# Refining a Minibinder Against an IPExxxVDY Family Protein

## The starting interface

The starting design was a 67-residue minibinder that laid two helices against its target, an IPExxxVDY family protein. All structures and outcomes described here were computed, and none was confirmed by experiment.

Target sequence: MPIYEVNINDFSNDDYTLIGIHTTLNDYRLAYLLNKHLQVNFRRANYDLDFFQKNIESSYIVYEYTNTKLDQDWFLISNVFKYTLETESISLFGQSDSTSFLIPEKKKVDFFLKIEGGFDYDFIVKLIEKINQIQQIITSYEIEVNSLKSKDFLIF

Starting binder: NRPMTEREKRIAFLEGQLVILESKMKQYVKAGSDKAKEYQKLVEETYLEIAELFDEEEEEKEKEQQQ

Predicted complex (target, then binder):
């Protein structure tokens, strides 16, 4: 009886690991500390994830690292973009500051760590434990990608 | 509102530089210019200097707490 008609191939074809990171660090400080503590080499990508929706341009920062030993590509991606609505008339108290999110259903996440290829669950568990030992990181955890409505924004 | 330290002033300056350098890097990537690689290197160097300044600040605070 196949009540388990879960399509395993869907995980294999589009599978990546997604880790949410909560921190007050700026992107460049986070990348530096991850490089230092995880012995990896995130570098600033020469692109951002750019979107234009509802007349608002948003842009999310990306760092890249290729782990050739495990055949993985890592991406550190900001979830938060802050902007000022300068096209509006300035009120008595000035400009309006606003925030957009790459994944709006995860507003508490400051950065995503996306890992493509070379899946190894034990490696991921140990990686999250290492990240959580970094003093300046509040917490990190794995995010179930299939539960996200906005997951297509993470395919780039 | 206290005056900024010299380290804080340098960080603020480098953060402003980073915004400009990233903008130029993306512009040159779209243009297909060889300058994109030069600006990407400058971006990387700038973020490393900022991070090192923060690490120095933390080290100084730790030494001051140890008497």
């Amino acid at each position: 009886m196949p009540i388990y008609e879960v399509n395993i191939n869907d995980f294999s074809n589009d599978d990546y690991t997604l880790i949410g990171i909560h921190t007050t660090l700026n992107d460049y400080r986070l990348a530096y500390l991850l490089n230092k503590h995880l012995q990896v080499n995130f570098r600033r990508a020469n692109y951002d994830l750019d979107f234009f929706q509802k007349n608002i341009e948003s842009s999310y920062i990306v760092y890249e690292y290729t782990n050739t030993k495990l055949d993985q590509d890592w991406f550190l991606i900001s979830n938060v973009f802050k902007y000022t609505l300068e096209t509006e008339s300035i009120s008595l108290f000035g400009q309006s500051d606003s925030t957009s999110f790459l994944i709006p259903e995860k507003k508490k996440v400051d950065f995503f760590l996306k890992i493509e290829g070379g899946f190894d669950y034990d490696f991921i568990v140990k990686l999250i434990e290492k990240i959580n030992q970094i003093q300046q990181i509040i917490t990190s955890y794995e995010i179930e990608v299939n539960s996200l409505k906005s997951k297509d924004f993470l395919i780039f | 509102n206290r005056p900024m330290t010299e380290r804080e002033k340098r960080i603020a300056f480098l953060e402003g530089q980073l915004v400009i350098l990233e903008s130029k890097m993306k512009q040159y990537v779209k243009a297909g210019s060889d300058k994109a690689k030069e600006y990407q290197k400058l971006v990387e160097e700038t973020y490393l200097e900022i991070a090192e300044l923060f690490d120095e600040e933390e080290e100084e605070k730790e030494k001051e707490q140890q008497q």

On the binder's first helix, Glu15 hydrogen-bonded to target Tyr28, Glu22 and Lys26 formed salt bridges with target Arg44 and Asp48, respectively, and Met25 and Val29 rested on target Asn46.

The second helix began beside the same target loop, where binder Gln40 and Val43 met target Arg44 and binder Glu44 paired with target Arg43. It continued along a target helix, setting Tyr47, Ile50 and Phe54 against target Tyr28, and Ala51 and Asp55 against target Tyr32. Binder Glu58 reached target Arg29 and Gln136. Below, residues belong to the binder unless assigned to the target.

## Along the second helix

The first candidate combined Gln40Arg and Ala51Ser. Gln40 had hydrogen-bonded to the backbone of target Arg44, and Ala51 had lain against target Tyr32. The predicted outcome was a gain of affinity, and this became the parent sequence, the base for further mutations. Arg40 only grazed target Arg44, while Ser51 stayed on target Tyr32, now joined by Phe54. Other contacts came and went, so neither mutation could be credited alone.

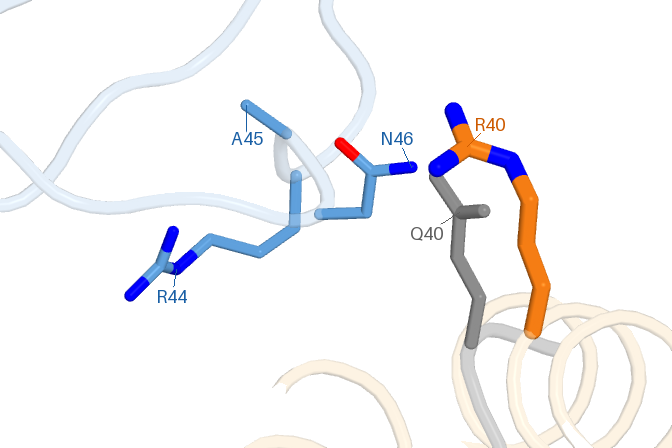
Gln40Arg near target Arg44, Ala45 and Asn46, with the old side chain in gray, the new one in orange and target residues in blue. In every panel, a dashed line is a polar contact in that particular model; the text goes by what most predictions agree on, which may be fewer bonds.

Asp55Leu and Glu57Asp came next. Asp55 had packed against and hydrogen-bonded to target Tyr32, and Glu57 had paired with target Arg29. Compared with the parent sequence, this binder showed a predicted loss of affinity and was set aside. It sat differently, with Leu55 on target Gln39 and Asp57 lacking a stable partner. Leucine's side chain cannot hydrogen-bond, which may have released an anchor.

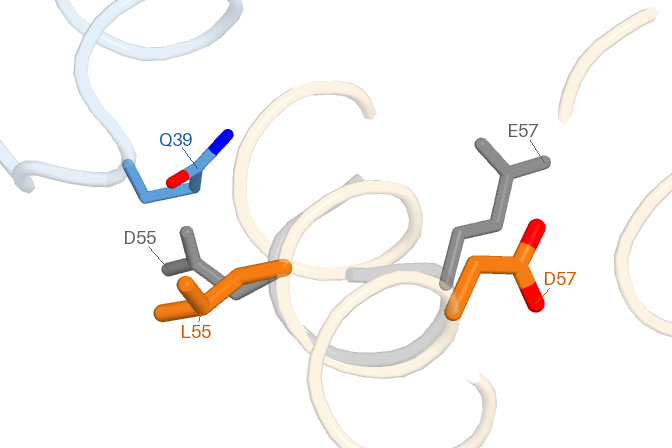
Asp55Leu and Glu57Asp with target Gln39, the old binder superimposed on the new pose.

Ile50Pro replaced a residue in light contact with target Tyr28. It was computed to be strongly unfavorable and was dropped. No reliable binding arrangement emerged, probably because proline, lacking a backbone amide hydrogen, disrupted the helix.

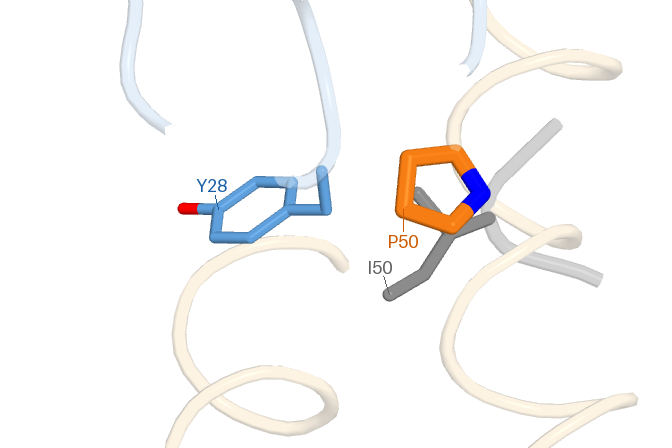
Ile50Pro beside target Tyr28, overlaid on the parent's pose.

## Polar contacts across both helices

One candidate carried Glu15Gln, Glu22His, Glu44Phe and Ser51Ala. The old residues had engaged target Tyr28, Arg44, Arg43 and Tyr32, respectively. This variant was predicted to bind far worse and was not kept. It could not be placed with confidence. Removing several acids from a face opposite arginines may have contributed, but the individual effects were inseparable.

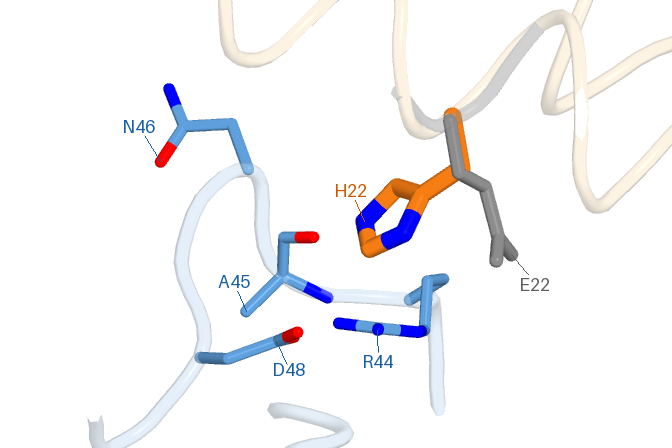
Glu22His on the parent's pose, near target Arg44, Asn46 and Asp48.

Glu22Arg and Asp55Pro altered the salt bridge partner of target Arg44 and the hydrogen-bonding partner of target Tyr32. The predicted outcome was a large loss of affinity, leaving the parent sequence in place. The complex was poorly defined, and either charge repulsion or a proline in the helix could have been responsible.

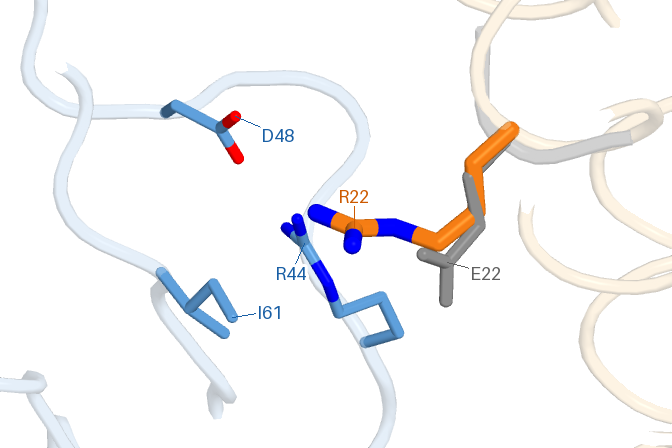
Glu22Arg on the parent's pose, with target Arg44, Asp48 and Ile61.

Tyr47Met and Glu57Lys changed a ring lying on target Tyr28 and an acid paired with target Arg29. Relative to the parent sequence, this binder showed a steep fall in computed affinity and was discarded. It found no dependable position, perhaps because it had lost aromatic packing while bringing a positive charge toward an arginine.

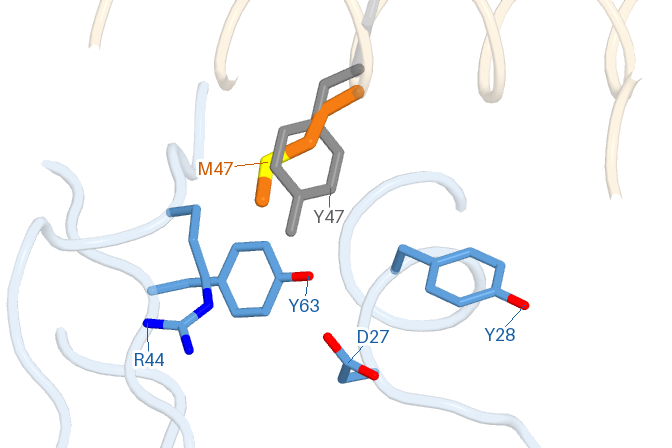
Tyr47Met on the parent's pose, among target Asp27, Tyr28, Arg44 and Tyr63.

Glu44Asn and Asp55Asn put neutral amides where acids had met target Arg43 and Tyr32. The pair was predicted to be highly unfavorable and was not retained. The binder's placement became uncertain, suggesting that polarity alone could not replace a carboxylate at one or both sites.

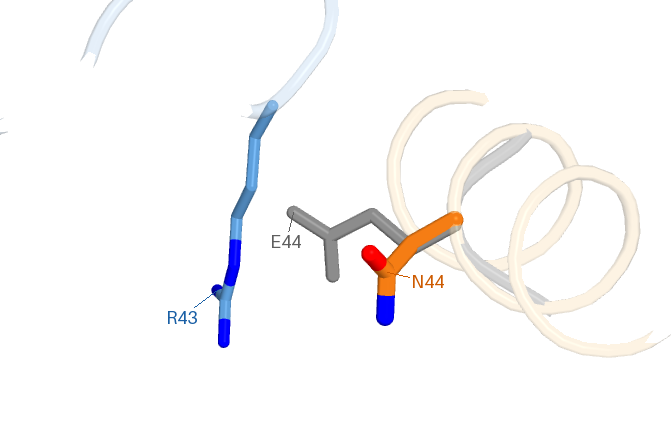
Glu44Asn opposite target Arg43, overlaid on the parent's pose.

Lys30Glu and Glu58His lay at the margins: Lys30 had brushed target Asp50, and Glu58 had skimmed target Tyr32, Lys36 and Gln136. The variant was predicted to bind much worse and was rejected. No clear docking emerged. Glu30 might have repelled target Asp50, but such faint contacts did not explain so large an effect.

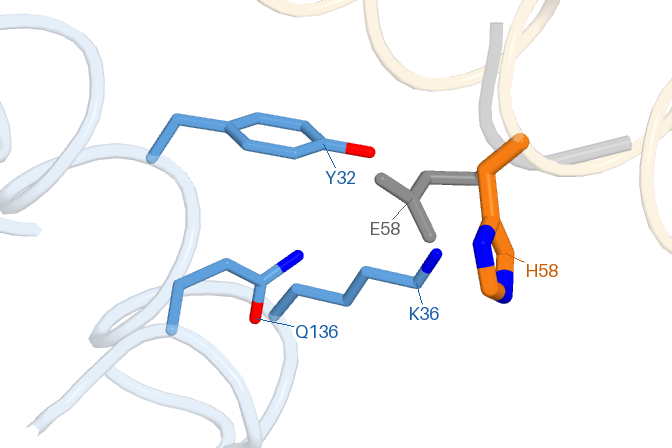
Glu58His on the parent's pose, with target Tyr32, Lys36 and Gln136.

Glu15Ile and Glu22Asp changed residues that had hydrogen-bonded to target Tyr28 and paired with target Arg44. The computed outcome was a large loss of affinity, and the parent sequence stood. Aspartate keeps the charge with less reach, and isoleucine adds branched bulk, but without a trustworthy complex the cause remained open.

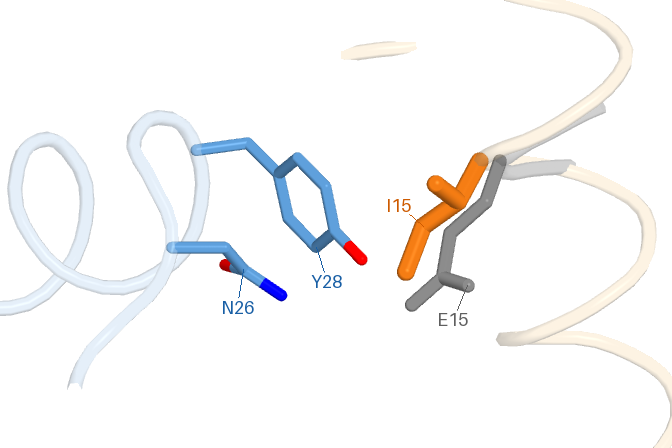
Glu15Ile on the parent's pose, beside target Asn26 and Tyr28.

Glu22Arg, Val29Gln, Arg40Asn and Glu58Met came together. Glu22 had paired with target Arg44 and Val29 had rested on target Asn46, while Arg40 had grazed target Arg44 and Glu58 had skimmed target Tyr32, Lys36 and Gln136. Against the parent sequence, this binder showed a large predicted loss of affinity and was abandoned.

Gln29 hydrogen-bonded to the backbone of target Asn46, Asn40 packed against that residue, and Met58 lay on target Tyr32 and Lys36. Arg22 paired with target Asp27 but sat close to target Arg44, and Lys26 lost its packing against target Asp48. Repulsion between the arginines may have outweighed the new contacts.

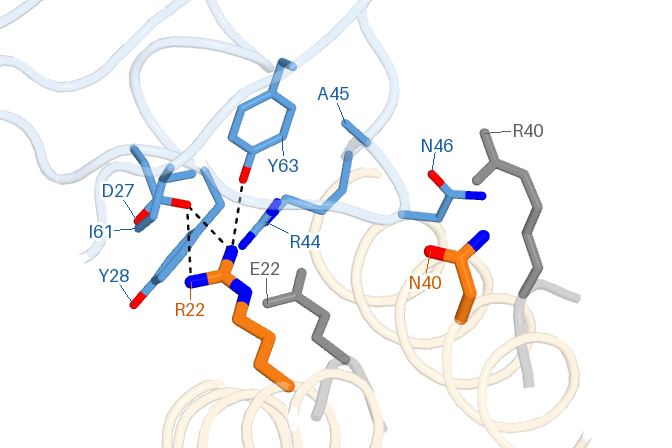
Glu22Arg and Arg40Asn, with target residues including Asp27, Arg44 and Asn46.

## Opposite target Tyr32 and the arginine loop

Asp55Pro, now alone, replaced the acid hydrogen-bonded to target Tyr32. It was computed to be severely unfavorable and was dropped. The binder had no convincing placement, plausibly because proline both removed the carboxylate and strained the helix.

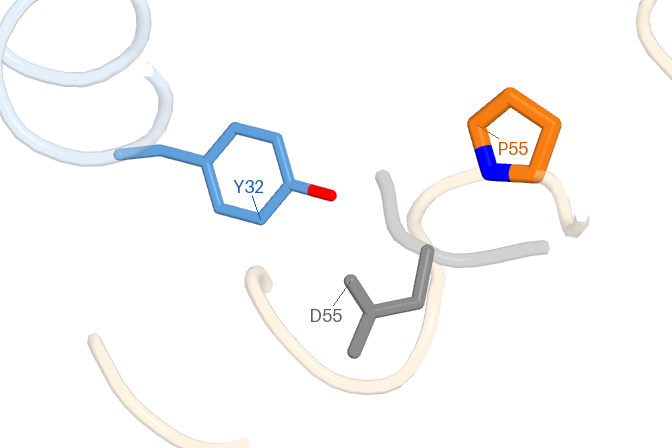
Asp55Pro beside target Tyr32, overlaid on the parent's pose.

Glu22Thr replaced the acid that had packed against and paired with target Arg44. The variant was predicted to bind better and became the parent sequence. Thr22 made only glancing contact with that arginine, but Tyr47 gained packing against target Ala31, and Ile50 against target Tyr28. The salt bridge was evidently dispensable, and a smaller neutral residue may have let the second helix settle closer.

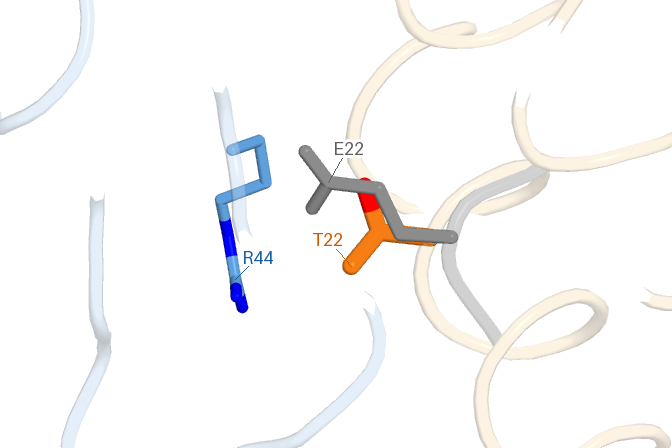
Glu22Thr next to target Arg44.

Val43Gln, Ile50Glu, Phe54Gln and Asp55Phe followed. Val43 had touched target Arg44, Ile50 target Tyr28, Phe54 target Tyr28, Arg29 and Tyr32, and Asp55 target Tyr32. The predicted outcome was a large loss of affinity, and none was kept. No well-defined complex formed, probably because a hydrophobic face had turned polar while the aspartate's hydrogen bond was also removed.

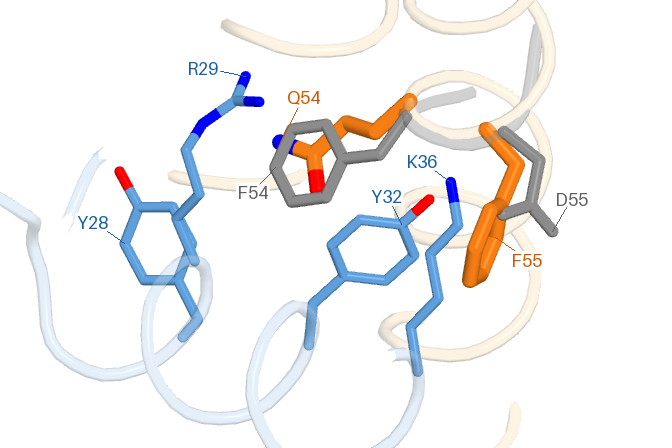
Asp55Phe and Phe54Gln on the parent's pose, with target Tyr28, Arg29, Tyr32 and Lys36.

Thr22Glu was paired with Lys26Asp. Thr22 had brushed target Arg44, and Lys26, though near that arginine, had formed a salt bridge with target Asp48. Compared with the parent sequence, this binder showed a sharp drop in predicted affinity and was discarded. Its position was unresolved. Since the previous parent had docked with Glu22 and differed only at position 26, the result implicated Lys26Asp, which presumably set one acid against another.

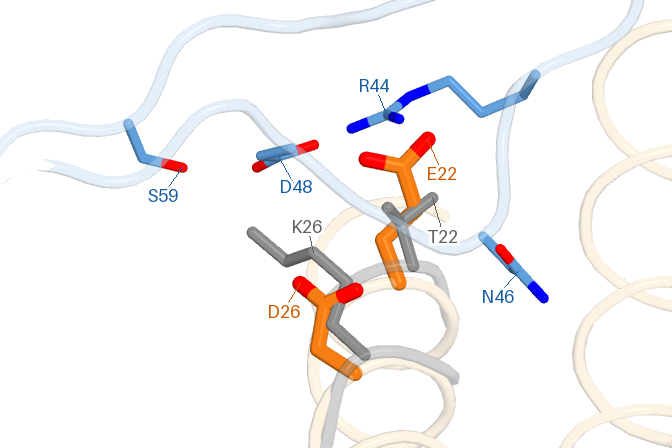
Lys26Asp and Thr22Glu on the parent's pose, with target Arg44, Asn46, Asp48 and Ser59.

Thr22Val and Glu44Asp altered the light contact with target Arg44 and the salt bridge partner of target Arg43. The combination was predicted to be favorable and became the parent sequence. Val22 packed against target Arg44, and Asp44 preserved the salt bridge. Tyr47 exchanged contacts with target Ala31 and Asn35 for a hydrogen bond to the backbone of target Tyr28. Valine may have suited the arginine's aliphatic stem, although neither mutation was tested alone.

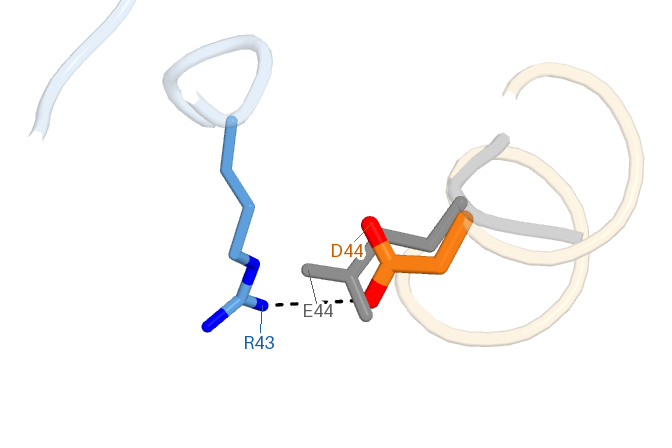
Glu44Asp opposite target Arg43.

## Around target Tyr28, Arg29 and Tyr32

Glu57Gln neutralized the acid paired with target Arg29. The variant was predicted to bind about as well, so the parent sequence was unchanged. Gln57 held no persistent contact, suggesting that this salt bridge had contributed little.

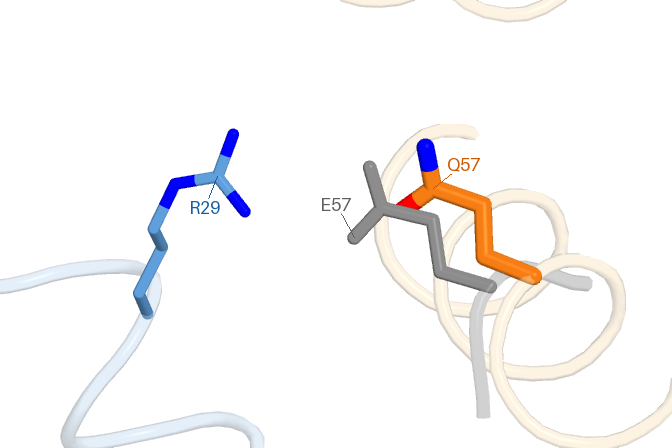
Glu57Gln near target Arg29.

Asp55Ser then accompanied Glu57Gln, changing the partners of target Tyr32 and Arg29. The predicted outcome was a large loss of affinity, and the pair was rejected. Both new residues only grazed those partners, and target Tyr28 lost its packing with Leu18 and its hydrogen bond with Tyr47. Because Glu57Gln alone had been neutral, Asp55Ser was the likely cause, serine perhaps being too short to hold the tyrosine.

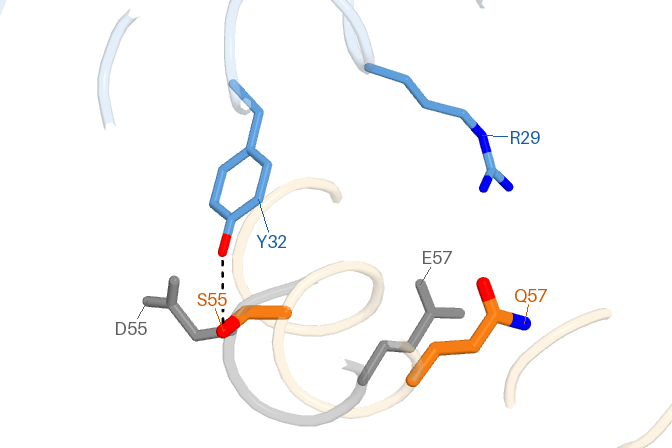
Asp55Ser and Glu57Gln with target Arg29 and Tyr32.

Leu18Met and Asp55Val replaced a residue resting on target Tyr28 and the acid bonded to target Tyr32. Relative to the parent sequence, this binder showed a large computed loss of affinity and was set aside. Met18 made no lasting contact, and Val55 packed against target Tyr32 without hydrogen bonding. Phe54 left target Tyr28 and picked up target Leu33. The result fitted a need for aspartate at position 55, though Met18 may have contributed.

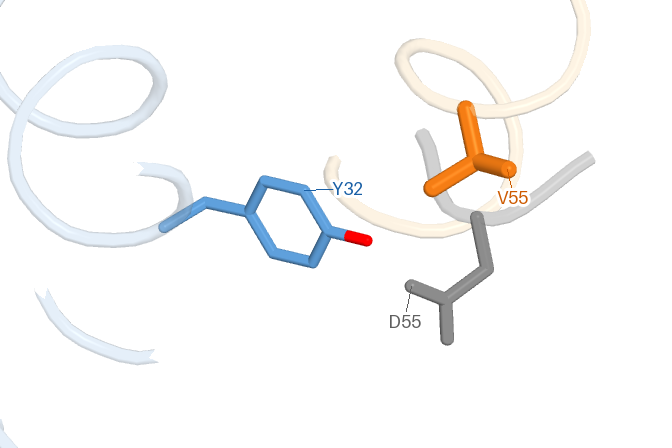
Asp55Val beside target Tyr32.

Another candidate combined Phe13Tyr, Glu15Ser, Tyr47Phe and Glu57Gln. Phe13 had lacked a regular partner, Glu15 had hydrogen-bonded to target Tyr28, Tyr47 had packed and hydrogen-bonded at target Tyr28 and Tyr32, and Glu57 had paired with target Arg29. The set was predicted to be favorable and was adopted.

Tyr13 still had no stable contact, Ser15 lay against target Tyr28, and Gln57 hydrogen-bonded to target Arg29. Phe47 nestled among target Tyr28, Ala31 and Tyr63, and Val43 gained packing against target Arg44. A ring without a hydroxyl may have fitted that largely nonpolar site better, but no variant isolated the effect.

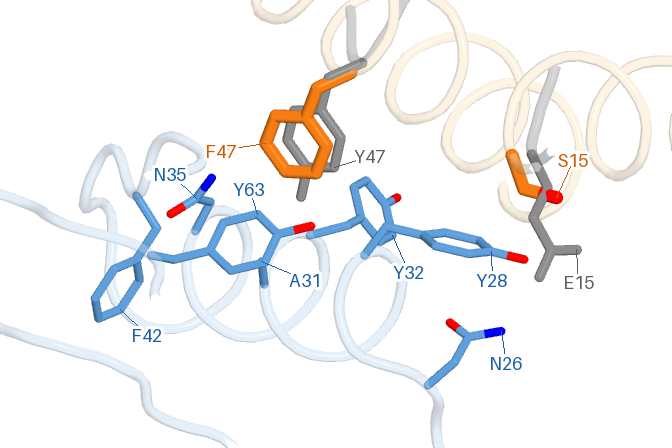
Tyr47Phe and Glu15Ser, with target residues including Tyr28, Ala31, Tyr32 and Tyr63.

## The interface as a whole

That last candidate was the best overall, with a confidently modelled interface and far better predicted binding than the start. It carried Phe13Tyr, Glu15Ser, Glu22Val, Gln40Arg, Glu44Asp, Tyr47Phe, Ala51Ser and Glu57Gln.

Final binder: NRPMTEREKRIAYLSGQLVILVSKMKQYVKAGSDKAKEYRKLVDETFLEISELFDEQEEEKEKEQQQ

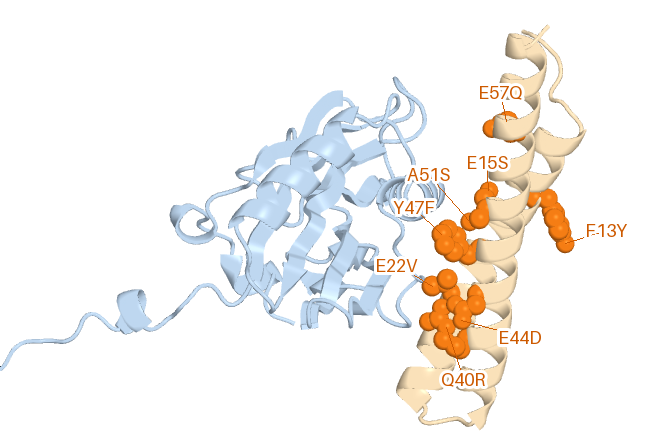
The final complex, with the target in pale blue, the binder in pale orange and side chains that differ from the start as orange spheres.

Against the target helix bearing Tyr28 and Tyr32, the predictions favored a hydrophobic binder face, with aromatic rings at 47 and 54 and isoleucine at 50, bordered by small residues at 15 and 51. They consistently favored aspartate at 55, hydrogen-bonded to target Tyr32, since every candidate that replaced it fared worse. Position 57 accepted either glutamate or glutamine.

Along the target loop, they favored an acid at 44 for target Arg43, lysine at 26 for target Asp48, and a small, neutral, branched residue at 22 beside target Arg44, with nonpolar packing retained at 25, 29 and 43. They argued against proline in the second helix, polar replacements across the hydrophobic face, and charges placed opposite like charges in the loop, particularly an acid at 26 and probably arginine at 22.